A tryptophan flanked by tyrosine, arginine and aliphatic side chains marked the largely helical binding site of the target, an ArsR family DNA-binding transcriptional regulator from an unclassified Ochrobactrum. All structures here were predicted, and each binding outcome was computed from the modelled interface rather than measured.

Target sequence: MSENDIFKALADPTRRAIYEKLATGSLNASALREGMEISQPAMSQHLAVLRGASLVREEKRGRFVNYEVDPDGLALMAQWLMKYRAYWPARIDALKDLLKDMDQ

Starting minibinder, 73 residues: MSRREALRELRERFEVVVRKSERVKRSLRRYERSGSVADLDEAFHDYYAFKEAYLALLERIAEVRRRFRREAA

This is the structural model for those sequences.
Amino acid sequence: MSENDIFKALADPTRRAIYEKLATGSLNASALREGMEISQPAMSQHLAVLRGASLVREEKRGRFVNYEVDPDGLALMAQWLMKYRAYWPARIDALKDLLKDMDQ
Amino acid sequence: MSRREALRELRERFEVVVRKSERVKRSLRRYERSGSVADLDEAFHDYYAFKEAYLALLERIAEVRRRFRREAA
């Protein structure tokens, strides 16, 4: 699972809203749709995309299916963000030097 | 567009990249303190906005260098 796959899954505002709802607790698809003006097929498609990116997982409780945040996706997001301090400051500094050289 | 104008544009874009980088630093620090999913989502969103600005600037720099080629004046 790449960071790009996660970003693509969360680029859609509706999918971000779904993910943030699930961050507060698991919900079934009907409860997720409350306050959202989207169809059941559209919700199913959004959930499939989020599941495919390892951001959401199903929790079966008898006949009922709830959705919850997938800890694997959270771990990947956290891993990529932790690289920020070690990776990007040097890249920004190099870019600054490149611009100085072009200005000469 | 003149070379001087192009270089001014690149400097302005670099300032945007720096500001977005500082925003990531702040939102990442919030997530590190809270551990919350909401803070992680915000930090990840800020990070991607920064990354897009950085990559777009790199592409623009390459384009400017190609057009003006450090030619003798």
């Amino acid at each position: 699972m790449s960071e790009n796959d996660i970003f693509k899954a969360l680029a859609d505002p509706t999918r971000r809203a779904i993910y943030e709802k699930l961050a507060t607790g698991s919900l079934n698809a009907s409860a997720l749709r409350e306050g959202m003006e989207i169809s059941q097929p559209a919700m199913s498609q959004h959930l499939a995309v989020l599941r495919g990116a390892s951001l959401v997982r199903e929790e079966k409780r008898g006949r009922f299916v709830n959705y919850e945040v997938d800890p694997d996706g959270l771990a990947l997001m956290a891993q990529w963000l932790m690289k920020y301090r070690a990776y990007w400051p040097a890249r920004i500094d190099a870019l600054k030097d490149l611009l100085k050289d072009m200005d000469q | 567009m003149s070379r001087r104008e192009a270089l001014r544009e690149l400097r302005e874009r670099f300032e945007v990249v720096v500001r977005k980088s500082e925003r990531v630093k702040r939102s990442l620090r919030r997530y590190e303190r809270s551990g919350s999913v909401a803070d992680l989502d915000e930090a990840f969103h800020d990070y991607y906005a920064f990354k897009e600005a950085y990559l777009a600037l790199l592409e623009r720099i390459a384009e400017v260098r190609r057009r003006f080629r450090r030619e003798a004046a």

The binder laid two helices against the target. Helix 1 followed the target from A78 to D103, while helix 2 covered much of that stretch, including W88, and also reached the N-terminal region from E3 to A23. Each round was built on and compared with the reference, the best design up to that point.

## Round 1: R11H/F14R

R11H/F14R was predicted to bind about as well as the starting design, which remained the reference. On helix 1, the binder's R11 had formed a salt bridge with target D103, whereas histidine hydrogen-bonded to it and touched L99. R14 lost the phenylalanine's contact with target I92 but still lay against L95, K96 and L99, so its long aliphatic stem may have partly replaced the ring.

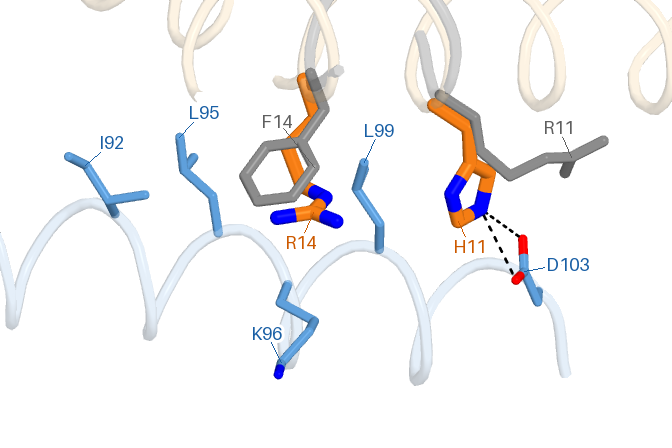
R11H/F14R near target I92, L95, K96, L99 and D103, with old side chains in gray, new ones in orange and target residues in blue. Here and below, any dashes link polar atoms that lie close in one sampled model; the discussion ignores those that don't recur across predictions.

## Round 2: V24A/A43R

V24A/A43R was computed to be unfavorable and was dropped. Shortening V24 on binder helix 1 removed its contact with target Y84. On helix 2, R43 met target L81 as alanine had, but the binder's Y47 lost touch with that leucine. Either the lost packing or a bulky, charged group beside a nonpolar surface could have been responsible.

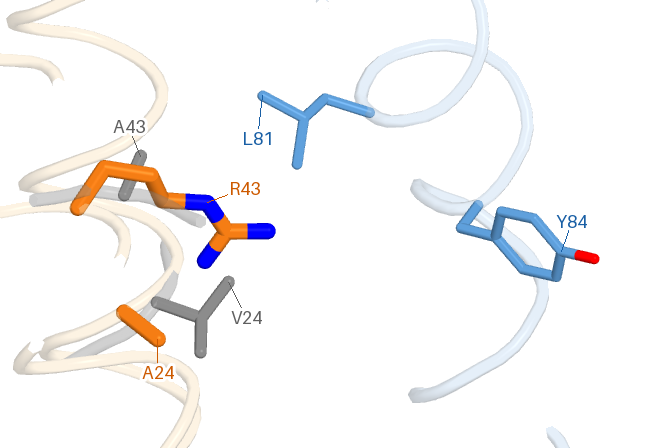
V24A/A43R with target L81 and Y84.

## Round 3: L28I

L28I left predicted binding essentially unchanged, and the reference stood. Leucine at this helix 1 position had rested on target L81, and isoleucine reached Y84 as well. The site appeared to accept either branching pattern in a hydrophobic side chain of this size.

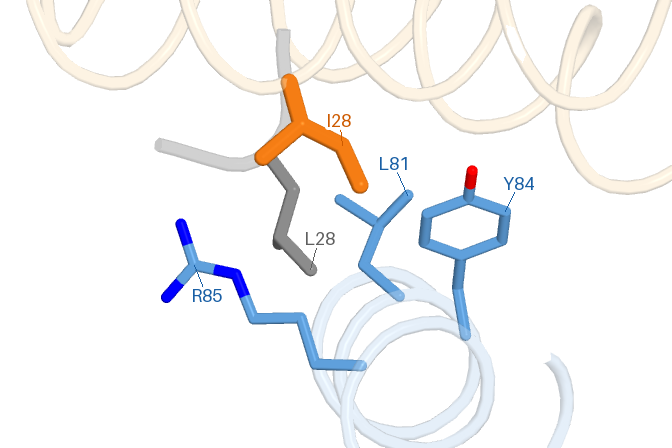
L28I beside target L81, Y84 and R85.

## Round 4: E22M/L40F

The E22M/L40F pair was computed to be neutral and was not kept. Position 22 on binder helix 1 made no consistent target contact in either form. On helix 2, F40 extended the leucine's contacts with target L74 and M77 to A78 and L81. Salt bridges to target R16 and E3 disappeared elsewhere, perhaps offsetting the added packing.

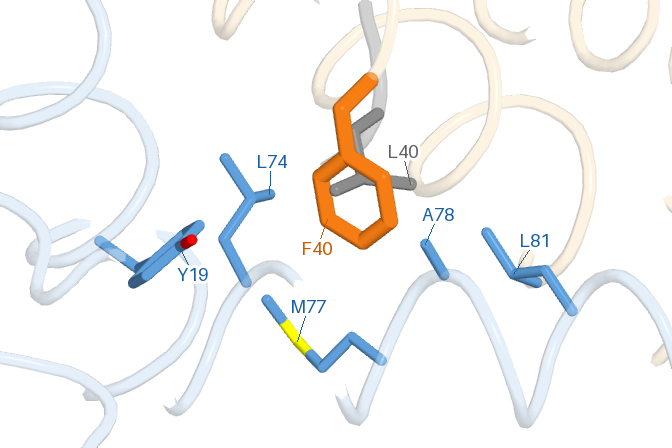
L40F among target Y19, L74, M77, A78 and L81.

## Round 5: F68W

With F68W, the design was predicted to bind no better or worse, and it was set aside. The binder's F68, in a loop, had no stable target contact, whereas tryptophan reached target M102. Meanwhile, the binder's R3 lost its hydrogen bond to the backbone of that methionine, possibly trading one interaction for another.

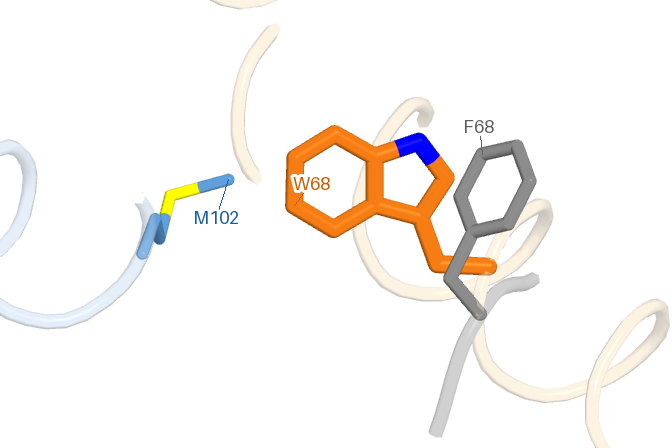
F68W next to target M102.

## Round 6: L10V/E32R

L10V/E32R made little difference to computed binding and was not adopted. On binder helix 1, the shorter V10 retained target L99 but no longer reached M102. Reversing the charge at position 32 replaced a salt bridge to target R85 with neighboring positive charges and a contact with M82, suggesting that the bridge was dispensable.

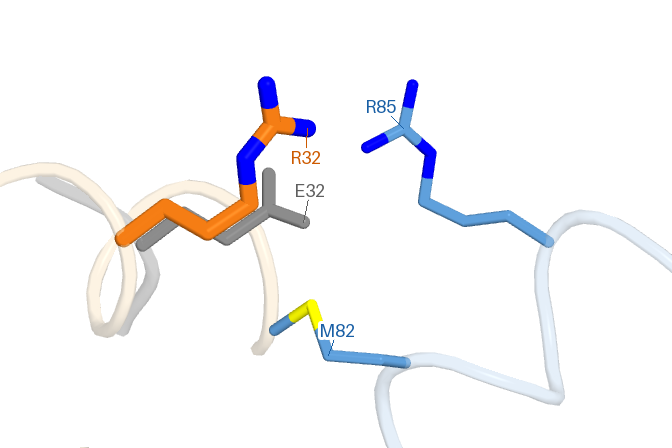
E32R with target M82 and R85.

## Round 7: S21A/K51F

S21A/K51F was predicted to bind much like the reference, which stayed in place. Alanine on helix 1 gave up the serine's hydrogen bonding to target Y84 and only grazed I92. On helix 2, F51 remained against target W88 but could not form the lysine's salt bridge to E3. New contacts elsewhere, with target M82 and E20, may have compensated.

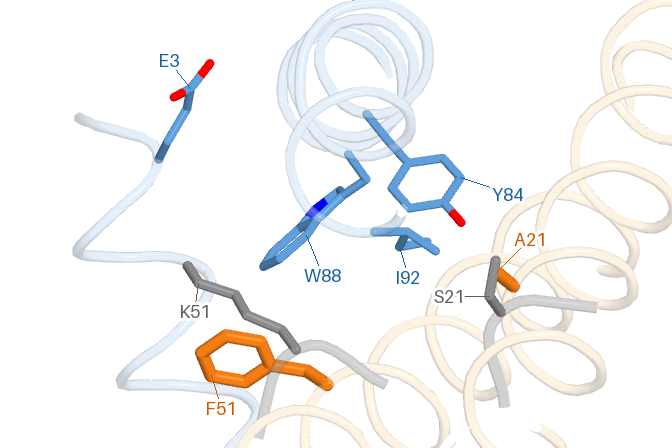
S21A/K51F with target E3, Y84, W88 and I92.

## Round 8: R70H

R70H was computed to be neutral and was not retained. Neither arginine nor histidine consistently contacted the target from this loop near the binder's C-terminus, in keeping with the outcome.

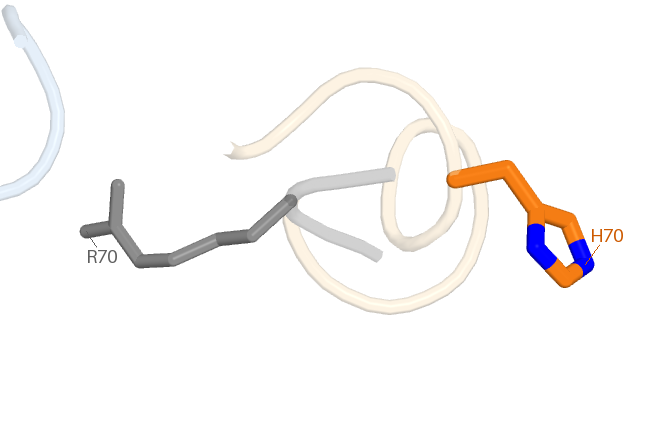
R70H, with the old binder laid onto the new pose and no target residue close enough to draw.

## Round 9: Y48G

The Y48G variant was predicted to bind better and became the reference. From helix 2, tyrosine had lain against target E3 and F7 and hydrogen-bonded to N4, while glycine merely brushed F7. These losses did not explain the gain. Removing the ring might have eased crowding near the target's N-terminus, although glycine usually makes a helix less stable.

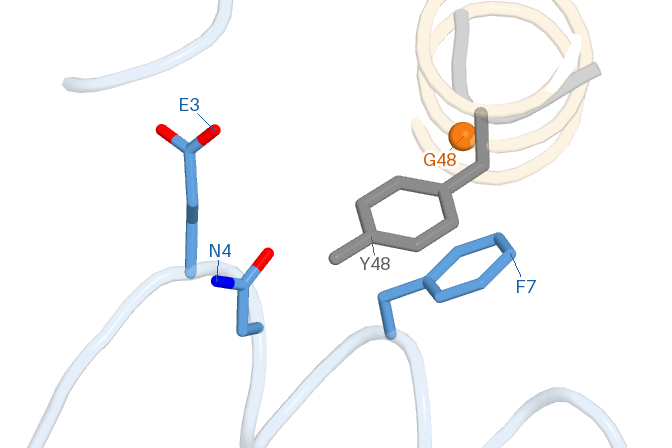
Y48G near target E3, N4 and F7.

## Round 10: H45R/I61E

H45R/I61E was predicted to bind worse than the Y48G reference and was discarded. On helix 2, R45 still touched target R16 but lacked the histidine's hydrogen bond, and the binder's D41 lost its salt bridge to that arginine. I61 had nestled among target L95, L98, L99 and M102, of which glutamate kept only L98 and M102. Either new charge could have been costly, one beside an arginine and the other in a hydrophobic patch.

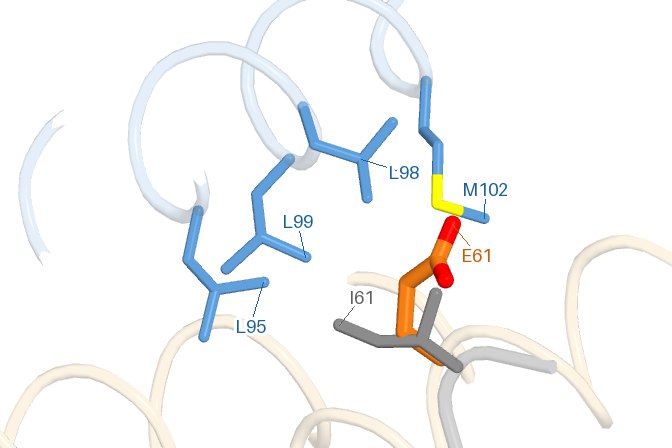
I61E among target L95, L98, L99 and M102.

## Round 11: F14L/L40F

Combining mutations as F14L/L40F was computed to be unfavorable, so neither was kept. On helix 1, L14 held target K96 and L99 but lost the ring's contacts with I92 and L95. On helix 2, F40 touched only target M77, where leucine had also met L74 and A78. Both positions had changed in earlier neutral pairs, so the penalty may have reflected thinner packing at both sites together.

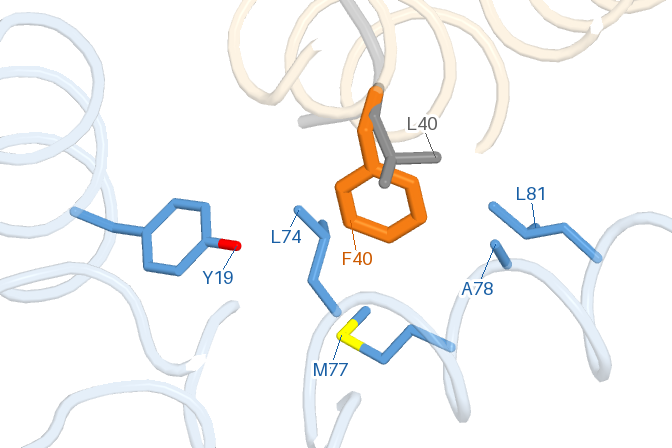
L40F with target Y19, L74, M77, A78 and L81.

## Round 12: Y54I

Y54I had no clear effect on predicted binding and was not carried forward. Isoleucine on helix 2 preserved the tyrosine's contacts with target W88 and L95, though not R91. The binder's Y47 disengaged from target W88, while its L58 reached target L95. An aliphatic side chain therefore seemed adequate at position 54.

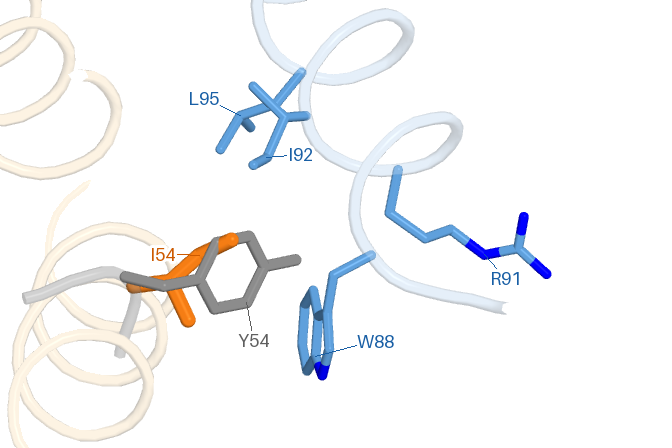
Y54I beside target W88, R91, I92 and L95.

## Round 13: F44I/R65V

F44I/R65V was predicted to bind far worse and was rejected. On helix 2, F44 had bridged target I6 and F7 with M77, W80 and L81. Isoleucine gained target L10 but lost I6 and W80, while position 65 touched target M102 before and after. Loss of the broad aromatic ring was a plausible cause, although neither mutation was tested alone.

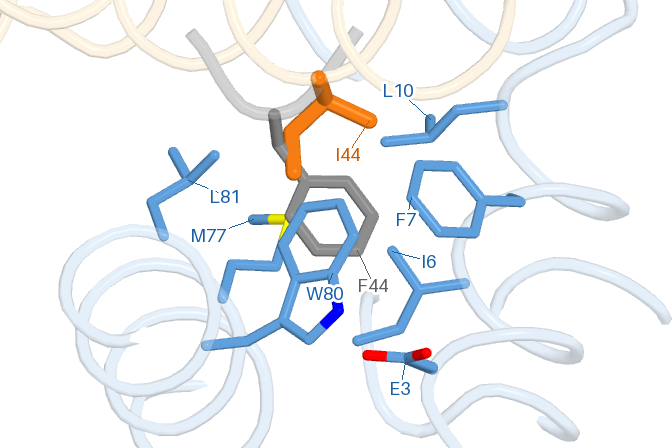
F44I among target E3, I6, F7, L10, M77, W80 and L81.

## Round 14: A43I/R65E

A43I/R65E was computed to be unfavorable, leaving the reference unchanged. Both helix 2 positions kept their target partners, L81 for position 43 and M102 for position 65. However, the binder's D41, F44 and H45 lost packing against target Y19, F7 and R16, respectively. The larger I43 may have displaced its neighbors, though the charge reversal could also have contributed.

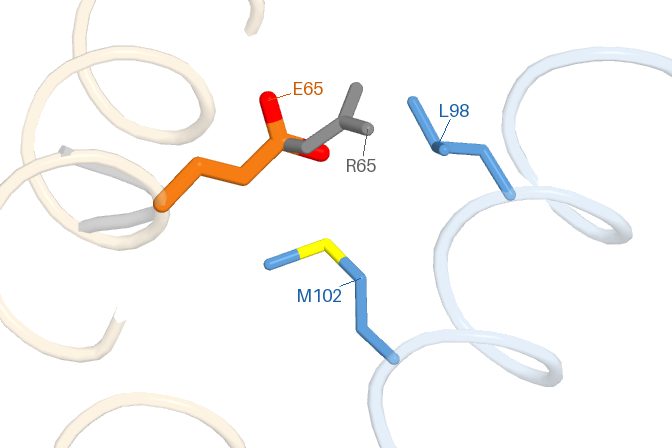
R65E near target L98 and M102, with the old binder laid onto the new pose.

## Round 15: E52I

The E52I variant was predicted to bind about equally well and was not taken further. Neither side chain engaged the target consistently from this helix 2 position, so exchanging a charge for a hydrophobic group apparently mattered little to the interface.

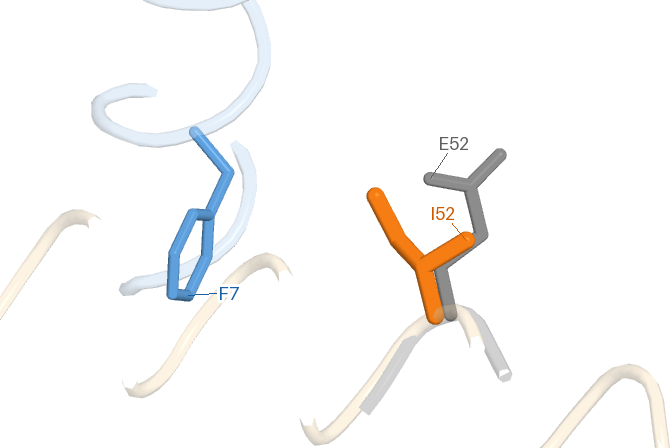
E52I with target F7.

## Round 16: Y31W/D41L

Y31W/D41L was computed to be favorable and joined Y48G in the reference. On helix 1, Y31 had only skimmed target A78, whereas tryptophan settled against A78 and L81. On helix 2, D41 had touched target Y19 and formed a salt bridge with R16, but lay close to the negatively charged E20. Leucine gave up the bridge and packed against target Y19, E20 and M77. Broader nonpolar contact and relief of repulsion may both have helped, but the mutations' effects were not separated.

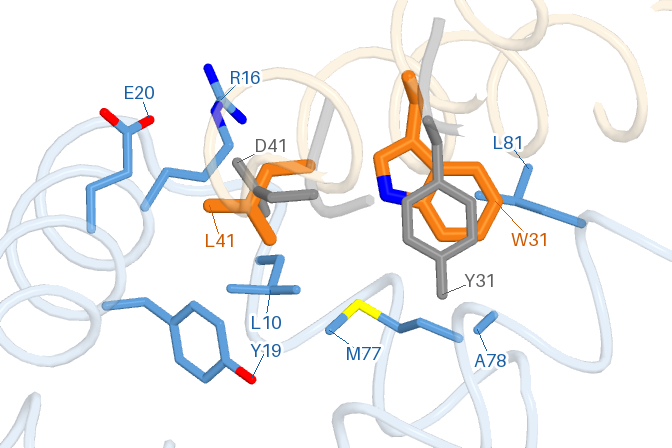
Y31W/D41L with target R16, Y19, E20, M77, A78 and L81.

## Round 17: L28I/A38S

With L28I/A38S, the design was predicted to bind better, and it became the reference. On helix 1, I28 kept the leucine's contacts with target L81 and Y84 but lost R85. On helix 2, serine turned alanine's marginal contact with target E20 into a hydrogen bond. L28I alone had been neutral in round 3, which pointed toward the new hydroxyl, although that comparison used an earlier reference.

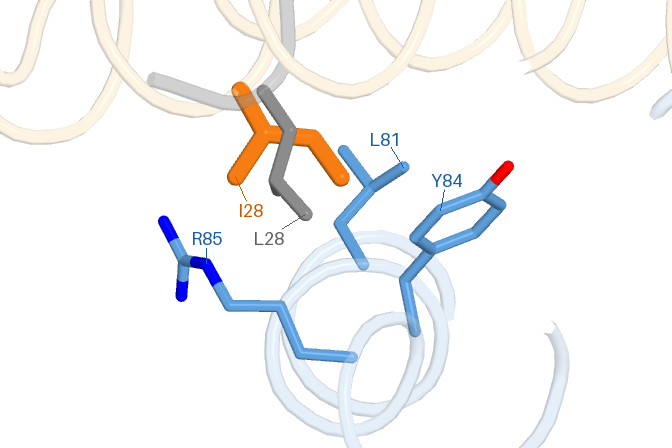
L28I near target L81, Y84 and R85.

## Round 18: A43F/L57A

A43F/L57A was computed to be strongly unfavorable and was discarded. On helix 2, F43 added target W80 to its contact with L81, but the binder's F44 lost L81 and its W31 lost target A78 and M82. Further along, A57 scarcely reached target L95, against which leucine had packed. Crowding at one position, a gap at the other, or both could have caused the drop.

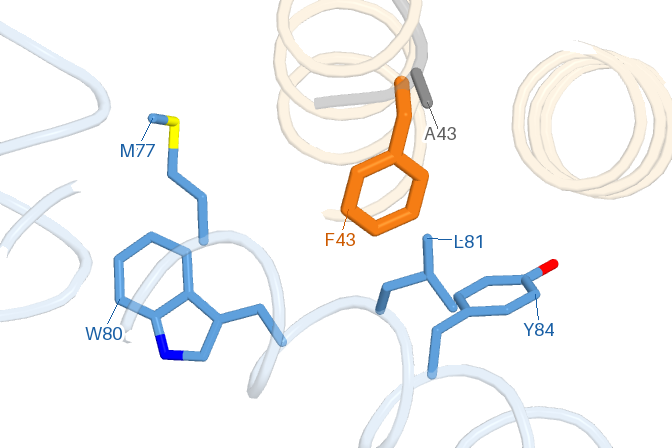
A43F among target M77, W80, L81 and Y84.

## The final design and the target's preferences

The best design came from round 17 and carried L28I/Y31W/A38S/D41L/Y48G. It was predicted to bind far better than the starting design, with a confidently modelled interface.

Final sequence: MSRREALRELRERFEVVVRKSERVKRSIRRWERSGSVSDLLEAFHDYGAFKEAYLALLERIAEVRRRFRREAA

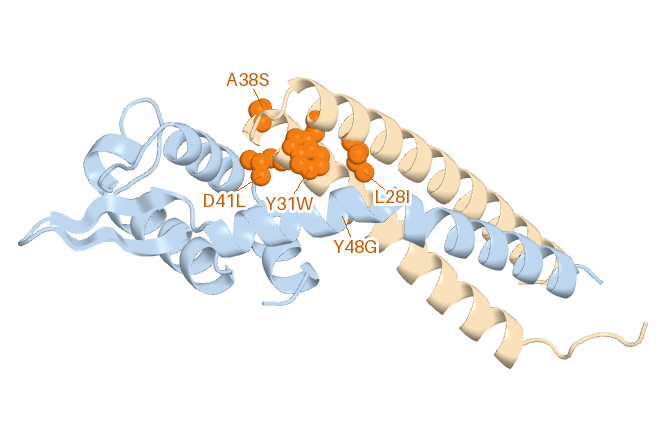
The final complex, with the target in pale blue, the binder in pale orange and side chains that differ from the start as orange spheres.

The predictions favored a long hydrophobic binder face. An aromatic F44 bridged the target's N-terminal residues and the patch around L81, while the binder's Y47, F50 and Y54 surrounded target W88, with isoleucine tolerated at 54. The binder's F14, L57 and I61 covered the target stretch from I92 to M102. Predicted gains came with glycine at binder position 48, with tryptophan at 31 alongside leucine at 41, and with isoleucine at 28 alongside a serine at 38 that hydrogen-bonded to target E20. Individual salt bridges appeared replaceable.

The predictions also favored keeping binder position 43 small, since every design that enlarged it fared worse. Other changes to avoid were removing the ring at 44, putting a charge at 61, replacing R65, cutting 24 or 57 back to alanine, and combining F14L with L40F. Each of these cautions rested on paired mutations, so no predicted penalty was traced to a single residue.